The starting design is a 119-residue nanobody modelled against a pilus assembly protein from Acidobacteriota, with CDR3 lying along the target's strands and CDR2 and the framework meeting its loops.

Target: MEFLLSIMTVMFVLFWMWEGTMVVYTYSVLSDSAKEGVRYAMVHGPGNSNCSGPAPSTSSACPDPSADNVAAVVKDYAGYSFHNLSAMQVAVSYPDSTNAASNRVRVVVNYDFVPYIKLPWNPPHLKAVADGRVVN

Starting nanobody: QVQLQESGGGLVQAGGSLRLSCAASGSTDGIGPMGWYRQAPGKLRELVAAINREGRTNYADSVKGRFTISRDNAKNTVYLQMNSLKAEDTAVYYCNAYYENYYYAATYWGQGTQVTVSS

Numbering is sequential along each chain and follows no antibody scheme. In CDR3, Glu100 forms salt bridges with the target's Arg106 and Lys127, and the backbone from Asn101 to Tyr103 hydrogen-bonds to its Lys127 and His125. Framework residues Tyr37, Leu44 and Leu47 rest on target prolines. All effects on binding are estimated from computed structures, and none has been tested experimentally. Each variant mutates the current lead, initially this starting design.

The N52G/T107Y variant is predicted to be a weaker binder than the start. The original Asn52 in CDR2 grazes the target's Pro95 and Ser97, and Thr107 in CDR3 grazes its Ala91 and Val92. The variant cannot be placed reliably, so its new contacts are unknown.

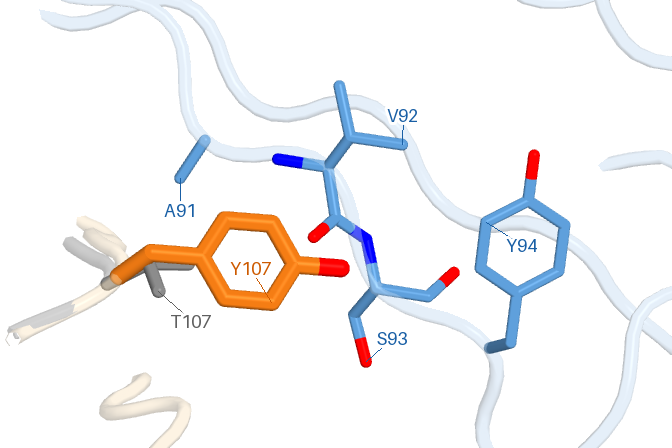
T107Y laid onto the earlier pose, with the old side chain gray, the new one orange and target residues Ala91 to Tyr94 blue. Throughout, dashed lines are the polar contacts of just the one model drawn; the text goes by what most predictions agree on, which may be fewer bonds.

Our model estimates that T107Y alone diminishes binding. A small side chain with little contact becomes a large aromatic one, and no dependable pose emerges to show why this hurts.

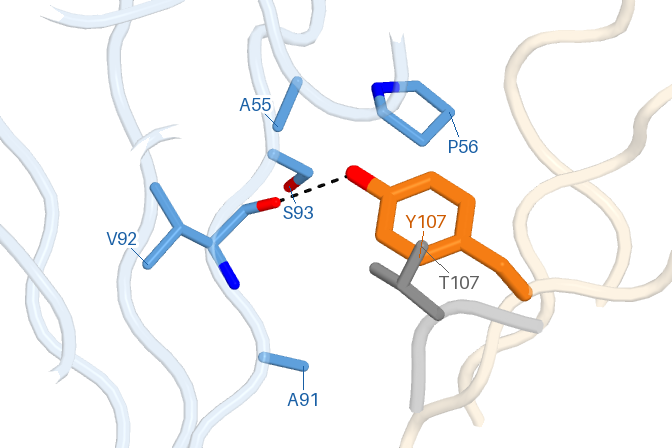
T107Y beside target residues Ala55, Pro56 and Ala91 to Ser93.

The E100K/A105F variant's predicted grip is looser than before. Lysine puts a positive charge where Glu100 pairs with the target's Arg106 and Lys127, while phenylalanine adds bulk where Ala105 sits against its Val108. Repulsion and crowding are both plausible, but the pose is uncertain and neither mutation is tested alone.

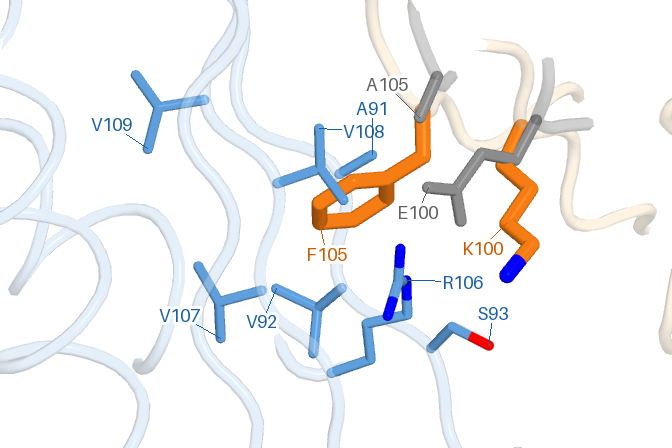
E100K and A105F laid onto the earlier pose, near target residues Ala91 to Ser93 and Arg106 to Val109.

When N52G and R53V are applied together, binding should weaken. Of these CDR2 residues, Asn52 touches the target lightly and Arg53 makes no lasting contact. Those contacts do not explain the loss, and the variant has no clear placement.

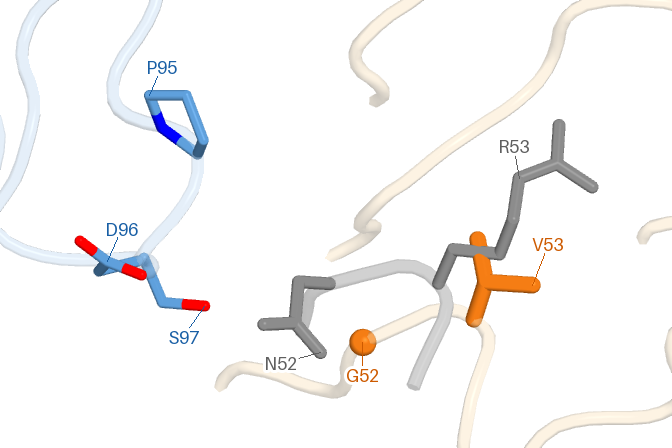
N52G and R53V with target residues Pro95, Asp96 and Ser97.

Also built from the start, the Y103D/T107I variant is expected to be the weaker binder. The binder's Tyr103 bonds to the target's His125 through its backbone, which aspartate could in principle still do, and isoleucine removes the hydroxyl of the lightly engaged Thr107. Either might disturb CDR3, though no trustworthy pose confirms this.

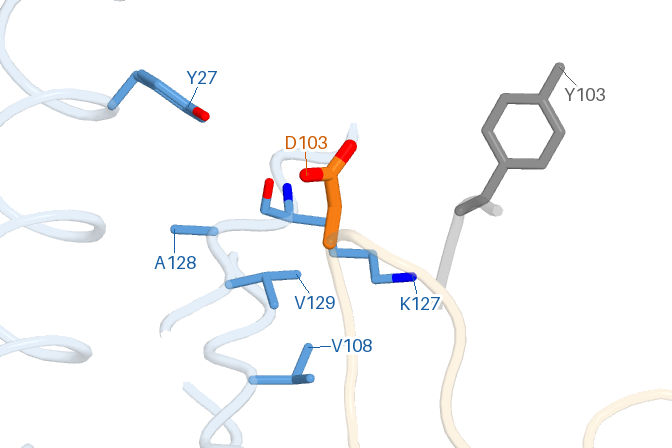
Y103D laid onto the earlier pose, with target residues Tyr27, Val108 and Lys127 to Val129.

Our model estimates that N52G by itself reduces binding. Glycine gives up the light touch on the target's Pro95 and Ser97, and the pose is unresolved. A more flexible CDR2 would fit all three losses involving this mutation.

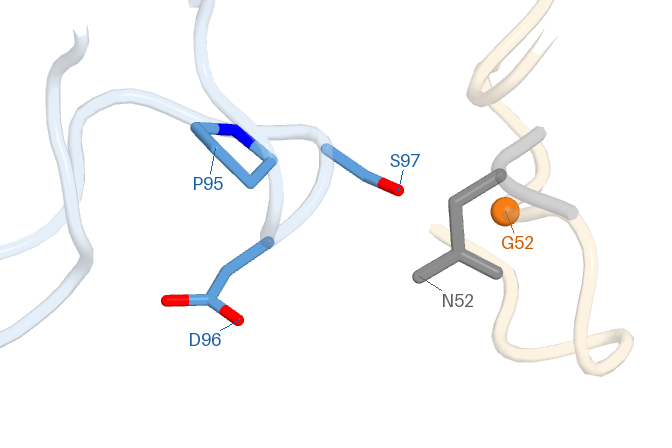
N52G next to target residues Pro95 to Ser97.

The R53V/T107Y variant's modelled grip is tighter than before, and it becomes the current lead. Val53, like the arginine it replaces, has no steady contact. Tyr107 reaches much further than threonine, lying against the target's Ala55, Pro56 and Ser93 and hydrogen-bonding to the backbone of its Val92.

The nanobody also shifts. Its Pro33 now meets target Pro95 and its Tyr37 meets target Pro56 and Ser57, while its Asp61 leaves Ser57 and its Ala105 loses a backbone bond to target Asn110. Since T107Y alone is unfavorable, the tyrosine's value appears to depend on R53V, for reasons the contacts do not reveal. Both mutations carry forward.

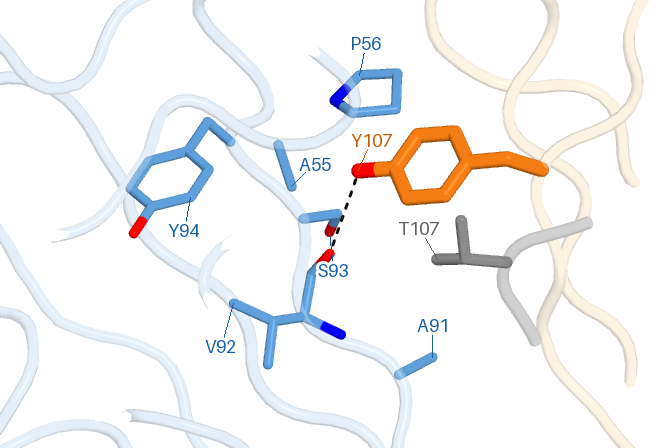
T107Y among target residues Ala55, Pro56 and Ala91 to Tyr94.

When Y98F and Y103D are applied to this lead, binding should weaken sharply. In CDR3, Tyr98 rests on the target's Ser93, and Tyr103 now leans on its His125 as well as bonding to it. The mutations remove a hydroxyl from the first and swap the second's ring for a charge. With no reliable pose, either could be responsible.

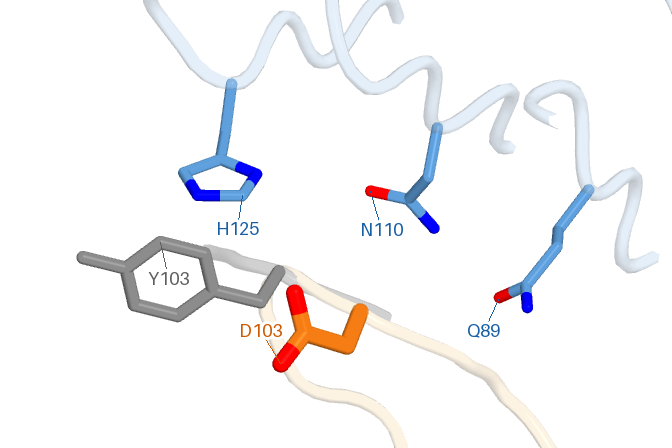
Y103D with target residues Gln89, Asn110 and His125.

The Y103N/A105V variant is predicted to be a far weaker binder than the current lead, and it cannot be positioned with confidence. Asparagine removes the ring lying on the target's His125. Valine adds a branch where Ala105 fits against target Val108 and bonds through its backbone to target Gln89, so lost packing and crowding may both contribute.

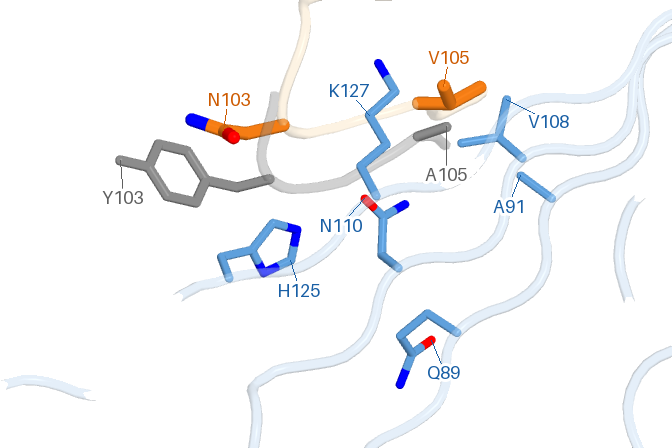
Y103N and A105V near target residues Gln89, Val108, Asn110 and His125.

Our model estimates that R56S with N96S greatly diminishes binding. Arg56 in CDR2 forms a salt bridge with the target's Asp96 and a hydrogen bond to its Asn103, whereas the binder's Asn96 only brushes target Pro56. Serine lacks arginine's reach and charge, making R56S the likelier cause, but it is not isolated and the new pose is uncertain.

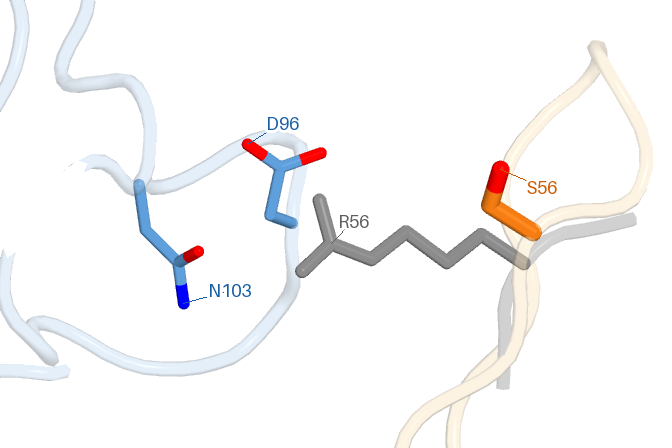
R56S with target residues Asp96 and Asn103.

The Y102H variant's computed grip is looser than the current lead's. Tyr102 in CDR3 lies against the target's His125 and hydrogen-bonds to it through both backbone and side chain. Histidine loses these contacts and merely skims target Lys127, suggesting that the smaller ring cannot fill the same role. The binder also loses Ala105's bond to Gln89 and Tyr107's contact with Ala55, and its Glu54 approaches the target's similarly charged Asp96.

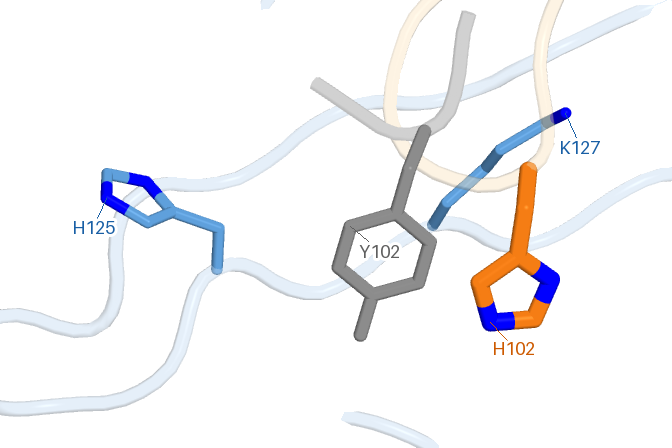
Y102H beside target residues His125 and Lys127.

When Y103F and Y107G are applied, the hold on the target should weaken greatly. Phenylalanine keeps the ring that meets target His125, but glycine deletes the whole side chain spanning target Ala55, Pro56 and Ser93. The deletion looks more costly, although this pair, which has no dependable pose, cannot establish that.

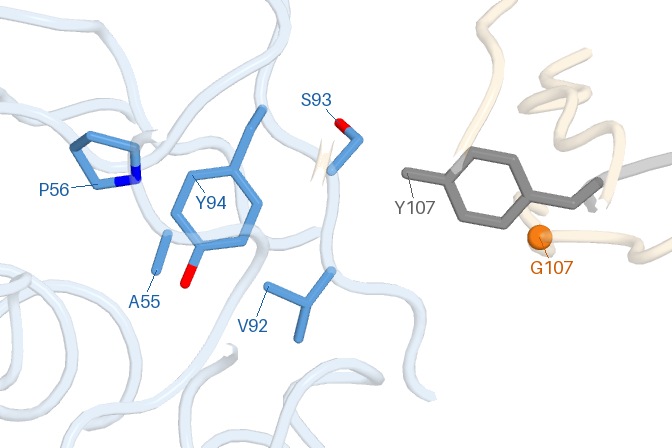
Y107G with target residues Ala55, Pro56 and Val92 to Tyr94.

Built from the same lead, the N101S/A105F variant is expected to be much the weaker binder. Asn101 reaches the target's Lys127 through its backbone, which serine retains, while phenylalanine must fit where alanine meets target Val108. The new contacts are unknown. Crowding would fit every enlargement tried at binder position 105, but each comes with a second mutation.

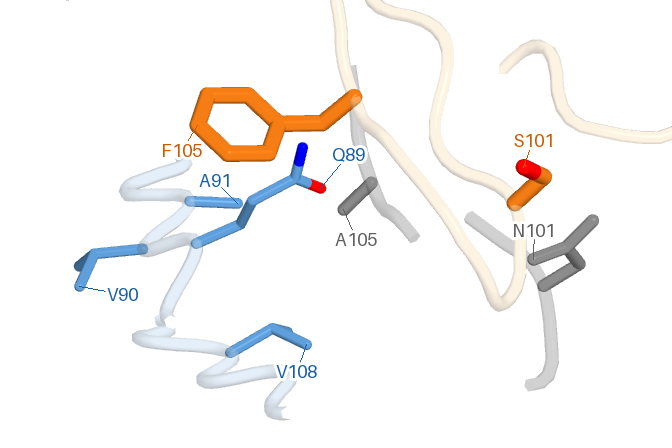
N101S and A105F with target residues Gln89 to Ala91 and Val108.

Our model estimates that Y104I boosts binding, and it joins R53V and T107Y in the current lead. Tyr104 in CDR3 only grazes the target's Gln89 and Asn110, and isoleucine grazes just Asn110. The binder's Ala105 loses its bond to Gln89, and its Glu54 moves near target Asp96. These contacts do not account for the gain.

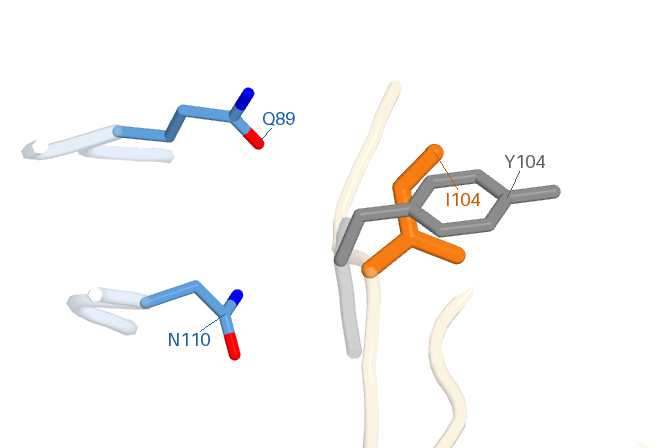
Y104I beside target residues Gln89 and Asn110.

The Y107N variant's predicted grip is far looser than the current lead's. Asparagine keeps the hydrogen bond to the backbone of target Val92 but loses the packing against Ala55, Pro56 and Ser93. The nanobody shifts, gaining contacts through its Leu47, Arg56 and Asn58 while its Pro33 and Tyr37 come away from their partners. In this background, the aromatic ring seems to provide an anchor that the hydrogen bond alone cannot.

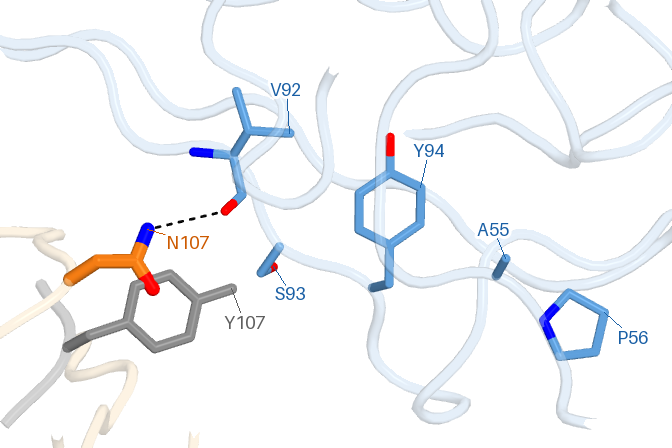
Y107N among target residues Ala55, Pro56 and Val92 to Tyr94.

The best design overall carries R53V, Y104I and T107Y. It is predicted to bind far better than the start, with moderate confidence in the modelled interface.

Final nanobody: QVQLQESGGGLVQAGGSLRLSCAASGSTDGIGPMGWYRQAPGKLRELVAAINVEGRTNYADSVKGRFTISRDNAKNTVYLQMNSLKAEDTAVYYCNAYYENYYIAAYYWGQGTQVTVSS

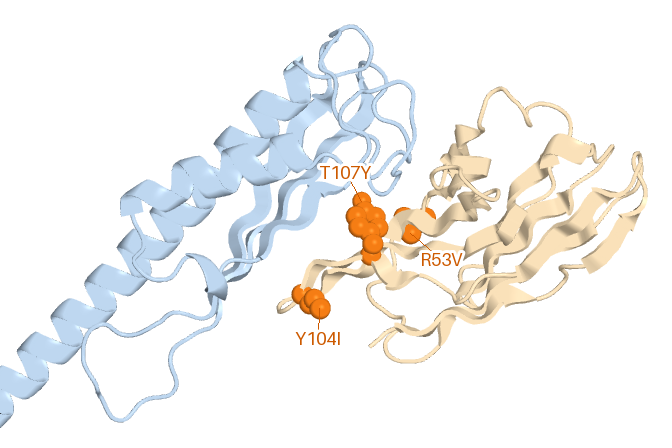
The final complex, with the target pale blue, the binder pale orange and the side chains changed by R53V, Y104I and T107Y as orange spheres.

Against this target, the predictions favor tyrosine at binder position 107, bridging the target's Ala55–Pro56 loop and its Val92–Ser93 strand. That benefit is seen only alongside Val53, in a pose that also sets the binder's Pro33 and Tyr37 on target prolines. Tyrosine is preferred to histidine at binder position 102, against target His125, and isoleucine to tyrosine at the lightly engaged 104.

With less certainty, because the evidence comes from paired mutations, they favor an acidic Glu100 facing the target's Arg106 and Lys127, a long, basic Arg56 facing its Asp96, tyrosines at 98 and 103 against its Ser93 and His125, and a small Ala105 against its Val108. The binder changes to avoid are glycine at 52, shrinking the tyrosine at 102 or 107 and, more tentatively, replacing Tyr103, adding bulk at 105 or breaking the salt bridges made by Arg56 and Glu100.